A phenylalanine in one of the target's loops was the landmark of this site, an aromatic side chain met by both the framework and CDR2 of the starting nanobody (VHH). The target was a CUB domain-containing protein from Daphnia pulex, possibly a single domain of it.

Target sequence: MCSNVTSAGTGVVQSPNFPADYGNGFRTCKVTIVVPAGKKIRLEFTTFNLETRKGFIKVNDRNSTYLSGVTGNTFPAVVTTTSNTVLLQFTSASSTKSNSVTYNWQATYTAV

Starting nanobody: QVQLQESGGGLVQAGGSLRLSCAVSGSLSSNYSMDWYRQAPGKQRELVASLISGIIMGYADSVKGRFTITRDNAKNTVYLQMNSLKPEDTAVYYCHADDLRRTFAPGKSEYWGQGTQVTVSS

Co-folded model of the target and the binder:
Amino acid sequence: MCSNVTSAGTGVVQSPNFPADYGNGFRTCKVTIVVPAGKKIRLEFTTFNLETRKGFIKVNDRNSTYLSGVTGNTFPAVVTTTSNTVLLQFTSASSTKSNSVTYNWQATYTAV
Amino acid sequence: QVQLQESGGGLVQAGGSLRLSCAVSGSLSSNYSMDWYRQAPGKQRELVASLISGIIMGYADSVKGRFTITRDNAKNTVYLQMNSLKPEDTAVYYCHADDLRRTFAPGKSEYWGQGTQVTVSS
């Protein structure tokens, strides 16, 4: 259960099992973030640890792609959308990785 | 504009093999997914296998170990090798692409093929 639609004007979106490792399973999660009409979305990652080239995040709406399949552990820039709706898509590859590193992510969003 | 055309479907006995092909016409950016989905009658479409930018992301549990997704960059074609086929693999198989650099408006980022039927007889 990793795909949903938000209905609050502020909130948190995060990886499965957060703060634990999001796991070795192949999955695609789609989160639609909706804030009140007339507002825009400010999205900021507060935790960002994707397995390089094995975990990807895309953030886009109808007008723009704000994050274009980012990977790794370099924090993405703060996203400010041009509309009140944005899609975050997280895809993780199946792997048999050593669990010496925790992979997870979390972002906060607000209506602005 | 990107177009996807599947081929290679057909009727096969259980235990047999098929290779599906998805020819891509047009240009995708350097960061895109290529995926295979399938839809059995009366069921929701399910993700079977996925590549992102040449990296195999994984397979549905029901096909793991039996199906392999590959890409031939020179031919701009993605394949699904299906081995040890079972009657429950019977479905229409769809090629799907998502260009991670494109927006839904003014363009679109997702593309679907028309589908190819795979029927596995017992």
């Amino acid at each position: 259960m990793c795909s949903n639609v938000t209905s609050a004007g502020t909130g948190v979106v995060q990886s499965p099992n957060f703060p634990a490792d999001y796991g070795n399973g192949f999955r695609t999660c789609k989160v639609t973030i909706v804030v009140p009409a007339g507002k825009k979305i400010r999205l900021e990652f507060t935790t960002f640890n994707l397995e390089t080239r094995k975990g990807f995040i895309k953030v886009n709406d109808r007008n723009s792609t704000y994050l274009s399949g980012v990977t790794g552990n370099t924090f993405p820039a703060v996203v400010t959308t041009t509309s009140n709706t944005v899609l975050l898509q997280f895809t993780s590859a199946s792997s048999t990785k050593s669990n010496s590193v925790t992979y997870n992510w979390q972002a906060t969003y607000t209506a602005v | 504009q990107v177009q996807l055309q599947e081929s290679g479907g057909g009727l096969v006995q259980a235990g047999g093999s098929l290779r599906l092909s998805c020819a891509v016409s047009g240009s995708l950016s350097s960061n895109y997914s290529m995926d295979w989905y399938r839809q059995a009658p009366g069921k929701q479409r399910e993700l079977v296998a996925s590549l992102i930018s040449g990296i195999i992301m994984g397979y549905a549990d029901s096909v793991k170990g039996r199906f392999t997704i590959t890409r031939d960059n020179a031919k701009n074609t993605v394949y699904l090798q299906m081995n040890s086929l079972k009657p429950e693999d019977t479905a229409v198989y769809y090629c799907h692409a998502d260009d991670l650099r494109r927006t839904f408006a003014p363009g679109k980022s997702e593309y679907w093929g028309q589908g190819t039927q795979v029927t596995v007889s017992s």

All structures and outcomes here were computed, so every statement about binding is a prediction from a modeled interface. Residues are numbered sequentially along each chain, without an antibody numbering scheme.

The landmark, Phe26, lay against the binder's Leu47, Ser50 and Met57. Nearby, the binder's Ile52 rested on target Phe56, while Asp98 in CDR3 formed a salt bridge with target Lys58. Each mutant was built on, and compared with, the best design so far, called the incumbent.

## Mutant 1: position 99

Isoleucine in place of Asp99, in CDR3, was predicted to stabilize the complex. The aspartate had no consistent partner, and the isoleucine only grazed target Ser68, but the binder's Arg101 gained a backbone-to-backbone hydrogen bond with that serine. The benefit may therefore have come through the loop's conformation. This mutant became the incumbent.

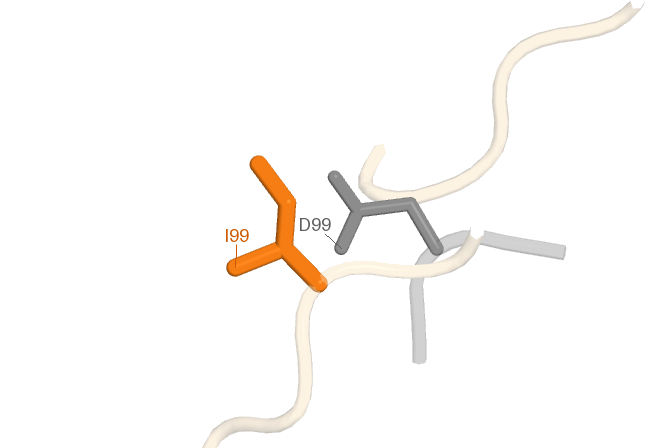
Isoleucine in place of Asp99, with the old side chain gray and the new one orange; target residues, blue in these close-ups, are too distant to appear here. Only one of the repeated predictions is pictured each time, with dashes for its possible hydrogen bonds; the discussion ignores those that don't recur across predictions.

## Mutant 2: position 33

Arginine in place of Ser33, in CDR1, left predicted binding about the same. Unlike serine, it reached the target, hydrogen bonding to Thr28 and Thr91, and the binder's Ser109 gained a bond to target Lys58. Such bonds may only repay the cost of displacing water. The incumbent stayed.

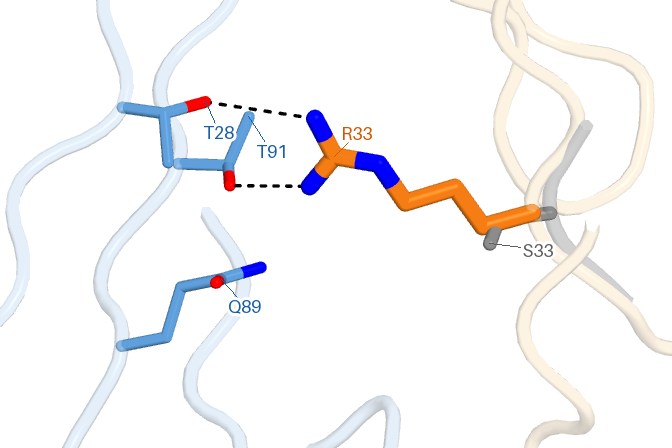
Arginine in place of Ser33, with target Thr28, Gln89 and Thr91.

## Mutant 3: position 57

With threonine in place of Met57, in CDR2, the nanobody was predicted to bind far worse. Methionine had nestled among the target's Phe26, Lys54, Phe56, Thr91, Ser92 and Ala93, its backbone hydrogen bonded to that of Ser94. No reliable pose emerged for the mutant, which was dropped. Short, polar threonine probably could not fill that space.

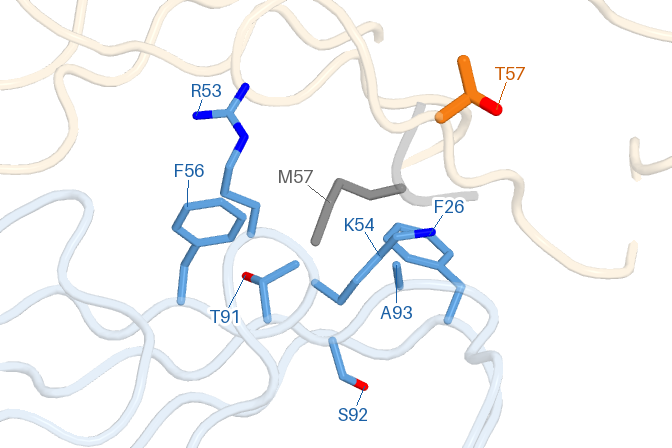
Threonine in place of Met57, laid onto the earlier pose, with target residues including Phe26, Phe56 and Thr91.

## Mutant 4: positions 33, 106 and 109

Arginine in place of Ser33, aspartate in place of Pro106 and tyrosine in place of Ser109 were together predicted to stabilize the complex greatly. Arg33 again bonded to target Thr28 and Thr91. In CDR3, Asp106 lost proline's faint contact with target Asn63 and Ser64, while Tyr109 traded serine's hydrogen bond to target Thr65 for packing against Asn60, Arg62 and Leu87.

The pose also shifted. The binder's Tyr32 settled onto target Lys58 and Gly69, and its Asp98 bonded to target Gln89, while CDR2 gave up contacts with target Arg53 and Lys54. The broad tyrosine ring at 109 was a plausible contributor, but no substitution could be credited individually, and arginine alone had been neutral. All three were carried forward.

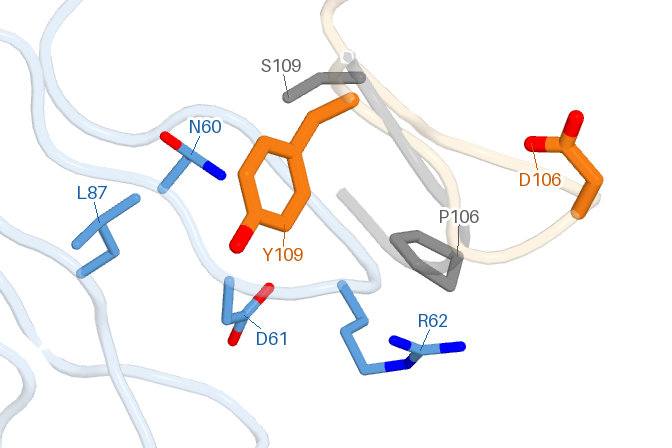
Tyrosine in place of Ser109 and aspartate in place of Pro106, with the old binder laid onto the new pose beside target Asn60, Asp61, Arg62 and Leu87.

## Mutant 5: position 57

Leucine in place of Met57 was predicted to destabilize the complex severely. The model could not place this mutant with confidence, and it was discarded. Since leucine is hydrophobic and similar in size, the space between target Phe26, Phe56 and Thr91 seemed to need methionine's flexible, unbranched shape, which threonine also lacked.

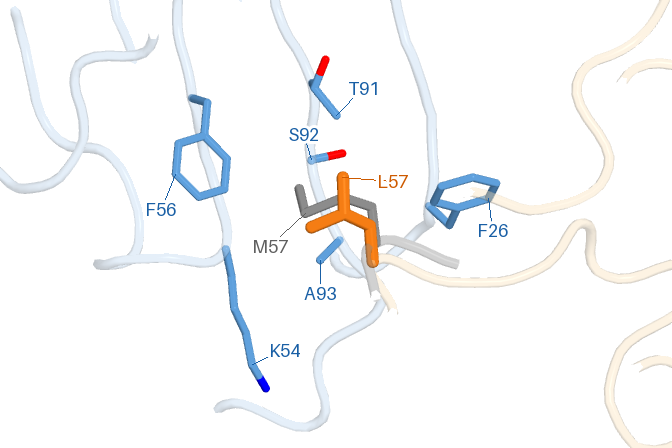
Leucine in place of Met57, with target residues including Phe26, Phe56 and Thr91.

## Mutant 6: positions 57, 101 and 104

A mutant with threonine in place of Met57, histidine in place of Arg101 and threonine in place of Phe104 was predicted to bind much worse. In the incumbent, Arg101 made a backbone hydrogen bond to target Thr65, and Phe104 lay along target Arg62, Asn63 and Ser64. The mutant had no dependable pose and was rejected. Thr57 alone had done this before, so little could be learned about the CDR3 substitutions.

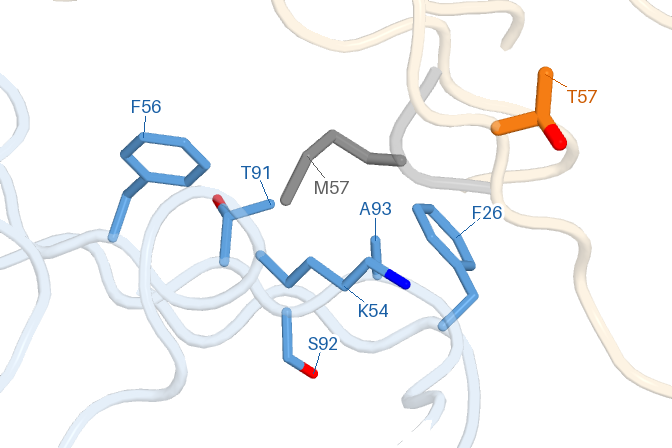
Threonine in place of Met57, with target residues including Phe26, Phe56 and Ala93.

## Mutant 7: positions 31, 33 and 104

Lysine in place of Asn31, serine in place of Arg33 and proline in place of Phe104 were predicted to destabilize the complex sharply. Asn31 had no regular partner, but Arg33 had bonded to target Thr28 and Thr91, and Phe104 to the backbone of target Asn63. Proline lacks an amide hydrogen and constrains a loop, so it may have contributed. With no trustworthy pose the cause stayed unresolved, and the incumbent remained.

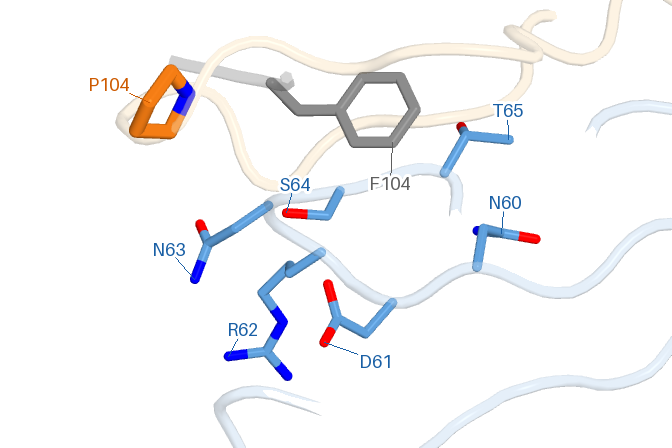
Proline in place of Phe104, beside the target stretch from Asn60 to Thr65.

## Mutant 8: position 53

The nanobody was predicted to bind better with leucine in place of Ser53, in CDR2. Serine had made no lasting contact, whereas leucine packed against target Phe56, and the binder's Ile55 joined it there. Covering more of this aromatic ring with nonpolar side chains likely explained the gain. The mutant became the incumbent.

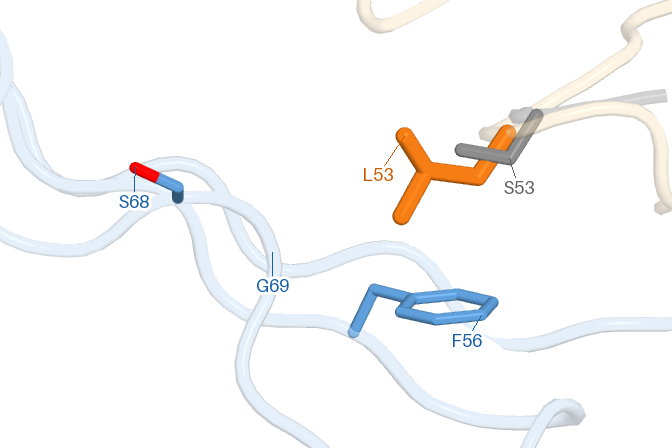
Leucine in place of Ser53, with target Phe56, Ser68 and Gly69.

## Mutant 9: position 56

Valine in place of the binder's Ile56 made no appreciable difference to predicted binding. Neither side chain engaged the target, so trimming a carbon presumably mattered little. Isoleucine was retained.

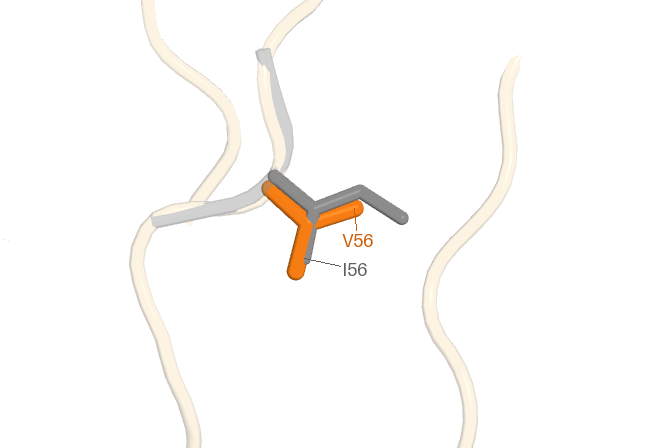
Valine in place of Ile56, with no target residue near enough to draw.

## Mutant 10: position 52

Predicted stability was essentially unchanged by valine in place of Ile52, in CDR2. Both packed against target Phe56 and Thr91, and the binder's Arg33 added contact with target Thr28. Either branched hydrophobic residue apparently sufficed, and the incumbent stood.

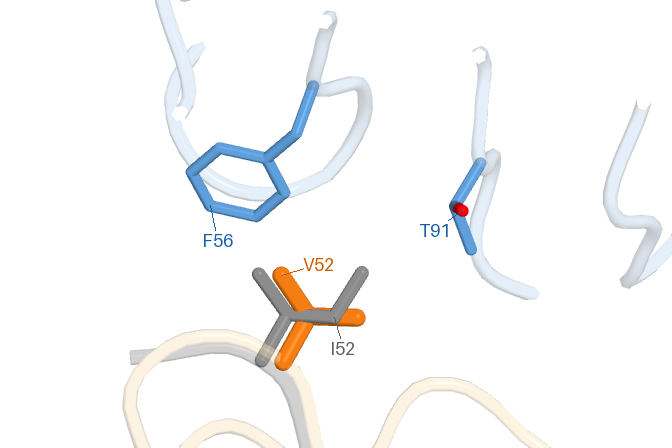
Valine in place of Ile52, with target Phe56 and Thr91.

## Mutant 11: position 32

Serine in place of Tyr32, in CDR1, was predicted to destabilize the complex greatly. The ring had covered target Lys58 and Gly69, and serine held on to neither. Despite some new contacts elsewhere, the binder also lost the packing of Ile55 on target Phe56 and of Asp98 on target Lys58, along with Arg101's bond to target Thr65. The tyrosine seemed to brace its neighboring loops, and it was kept.

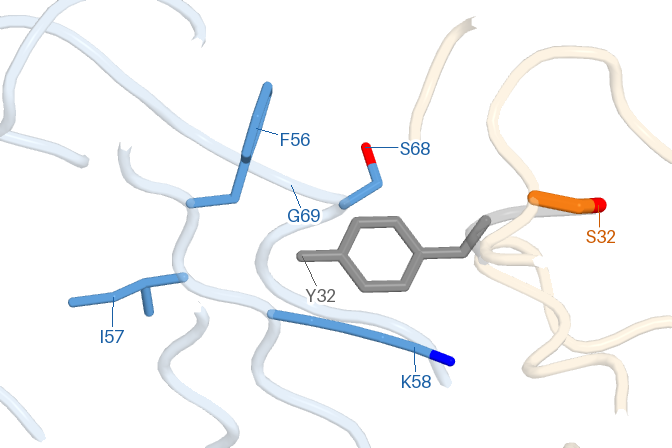
Serine in place of Tyr32, with target residues including Phe56, Lys58 and Gly69.

## Mutant 12: position 58

Alanine in place of Gly58, in CDR2, gave a mutant predicted to bind far worse. Glycine had only brushed target Phe26 and Ser94, yet adding a methyl group left no credible pose. Space may have been tight, or the backbone beside the binder's Met57 may have needed glycine's freedom. Glycine stayed.

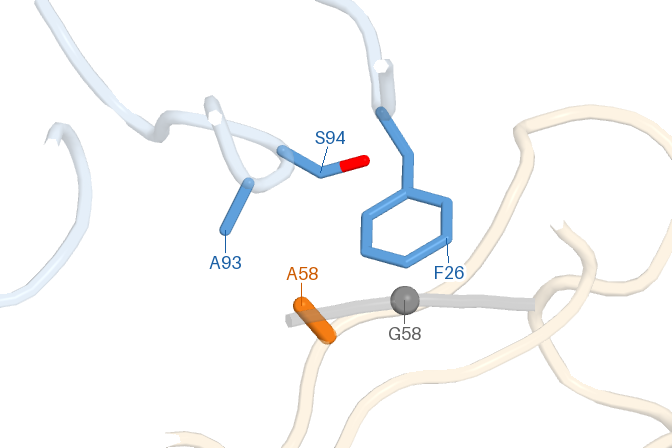
Alanine in place of Gly58, with target Phe26, Ala93 and Ser94.

## Mutant 13: position 58

Phenylalanine in place of Gly58 was predicted to destabilize the complex heavily. Although a ring might in principle stack on target Phe26, no convincing pose was found. Small and large side chains had now fared alike, consistent with a need for glycine itself. The incumbent was unchanged.

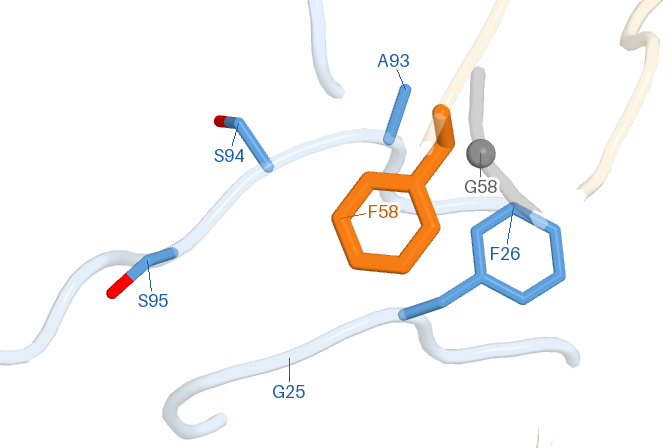
Phenylalanine in place of Gly58, with target residues including Phe26, Ala93 and Ser94.

## Mutant 14: positions 50, 99 and 104

Combining threonine in place of Ser50, leucine in place of Ile99 and tyrosine in place of Phe104 produced a nanobody predicted to bind much worse. Ser50 had touched target Phe26, Ile99 had made a backbone hydrogen bond to target Lys58, and Phe104 had lain along target Arg62 to Ser64. Each substitution looked conservative, yet the set could not be docked reliably and was dropped. Crowding at target Phe26 was one possibility, but the contacts did not identify a cause.

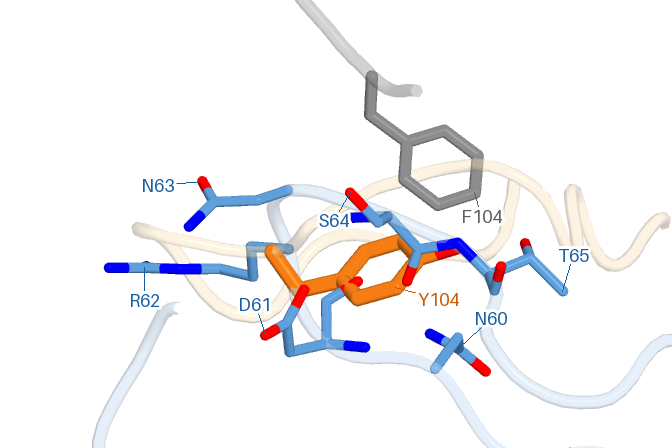
Tyrosine in place of Phe104, laid onto the earlier pose, beside target Asn60 to Thr65.

## Mutant 15: position 52

With histidine in place of Ile52, the complex was predicted to be strongly destabilized. Histidine still touched target Phe56 but no longer Thr91. In CDR1, Tyr32 left target Lys58 and Gly69, and Arg33 lost its bond to target Thr28. New CDR3 hydrogen bonds to target Arg62 and Thr65 did not compensate. A polar ring apparently fitted poorly where isoleucine and valine had both served, and it was not adopted.

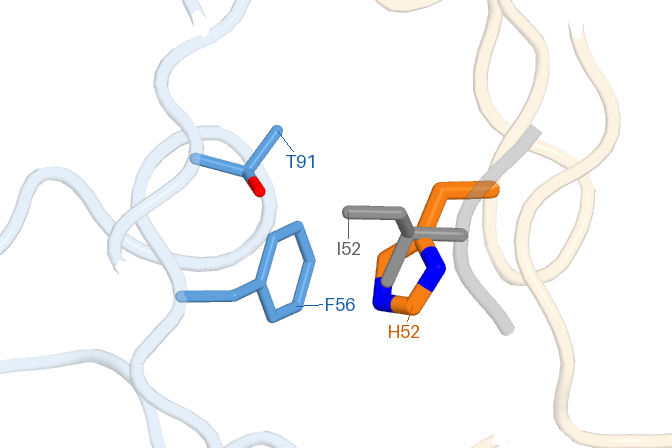
Histidine in place of Ile52, with target Phe56 and Thr91.

## Mutant 16: position 104

Isoleucine in place of Phe104 was predicted to bind about as well as the incumbent. The contacts with target Arg62, Asn63 and Ser64 disappeared, as did the backbone bond from the binder's Arg102 to target Thr65, while its Glu110 gained a salt bridge with target Lys30. The phenylalanine's contacts thus appeared dispensable, or replaceable by that bridge. The incumbent was kept.

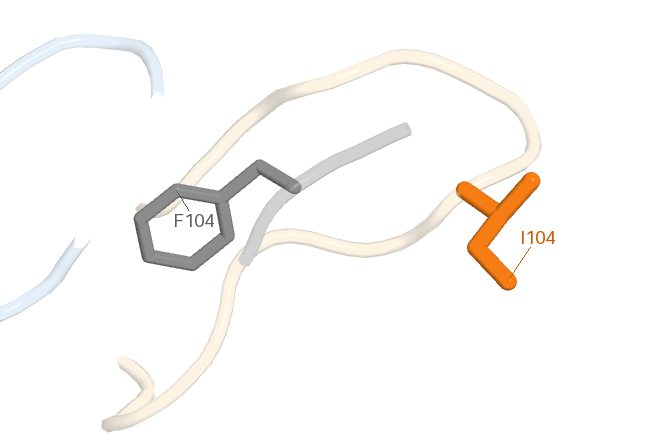
Isoleucine in place of Phe104, with the old binder laid onto the new pose and no target residue close enough to draw.

## Mutant 17: positions 58, 104 and 109

Lysine in place of Gly58, isoleucine in place of Phe104 and phenylalanine in place of Tyr109 were predicted to destabilize the complex severely. No reliable pose remained to show whether Phe109 preserved tyrosine's packing on target Leu87. Ile104 had been tolerated alone, while both earlier replacements of Gly58 had been very costly, making the lysine the likeliest cause. The mutant was set aside.

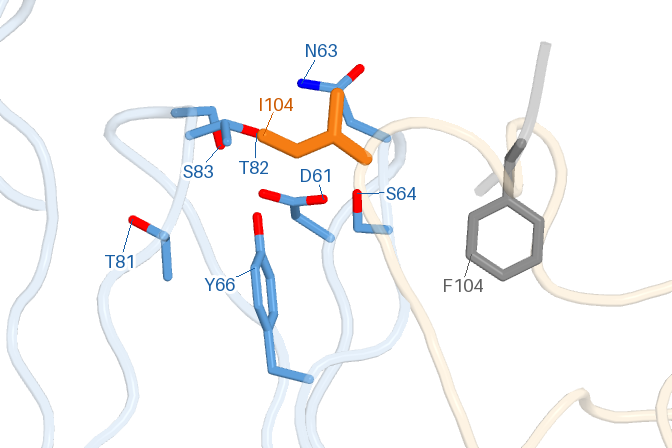
Isoleucine in place of Phe104, laid onto the earlier pose, with target residues including Asp61, Asn63, Ser64 and Tyr66.

## What the target wanted

The best design was mutant 8, which carried Arg33, Leu53, Ile99, Asp106 and Tyr109. It had a confidently modeled interface and was predicted to bind far better than the starting nanobody.

Final nanobody: QVQLQESGGGLVQAGGSLRLSCAVSGSLSSNYRMDWYRQAPGKQRELVASLILGIIMGYADSVKGRFTITRDNAKNTVYLQMNSLKPEDTAVYYCHADILRRTFADGKYEYWGQGTQVTVSS

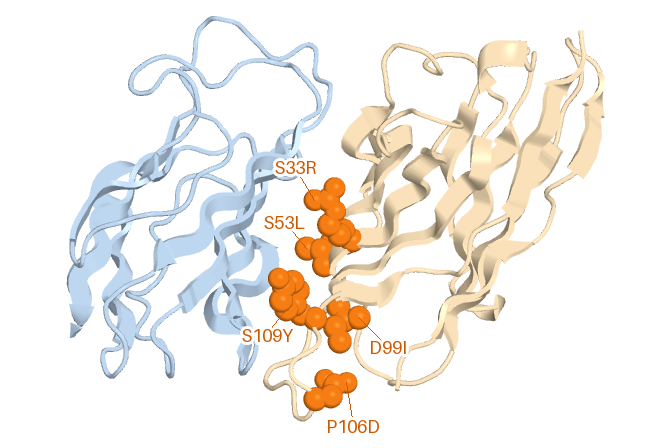
The whole final complex, with the target pale blue, the binder pale orange and side chains that differ from the start as orange spheres.

The predictions favored close nonpolar packing around the target's Phe26 and Phe56. In the binder, that meant methionine at 57, glycine at 58, isoleucine or valine at 52, and leucine at 53. They also favored tyrosine at 32 over target Lys58, which binder Asp98 held in a salt bridge, and isoleucine over aspartate at 99. Arg33, bonding to target Thr28 and Thr91, and Tyr109, resting on target Leu87, were favored only as a set with Asp106. Binder positions 56 and 104 tolerated the aliphatic substitutions tried.

The predictions argued against branched replacements for the binder's Met57, side chains at its position 58, a polar ring at 52 and loss of the ring at 32. Across these mutants, added hydrogen bonds did not reliably improve predicted binding, and the shape of the packed side chains appeared to matter more.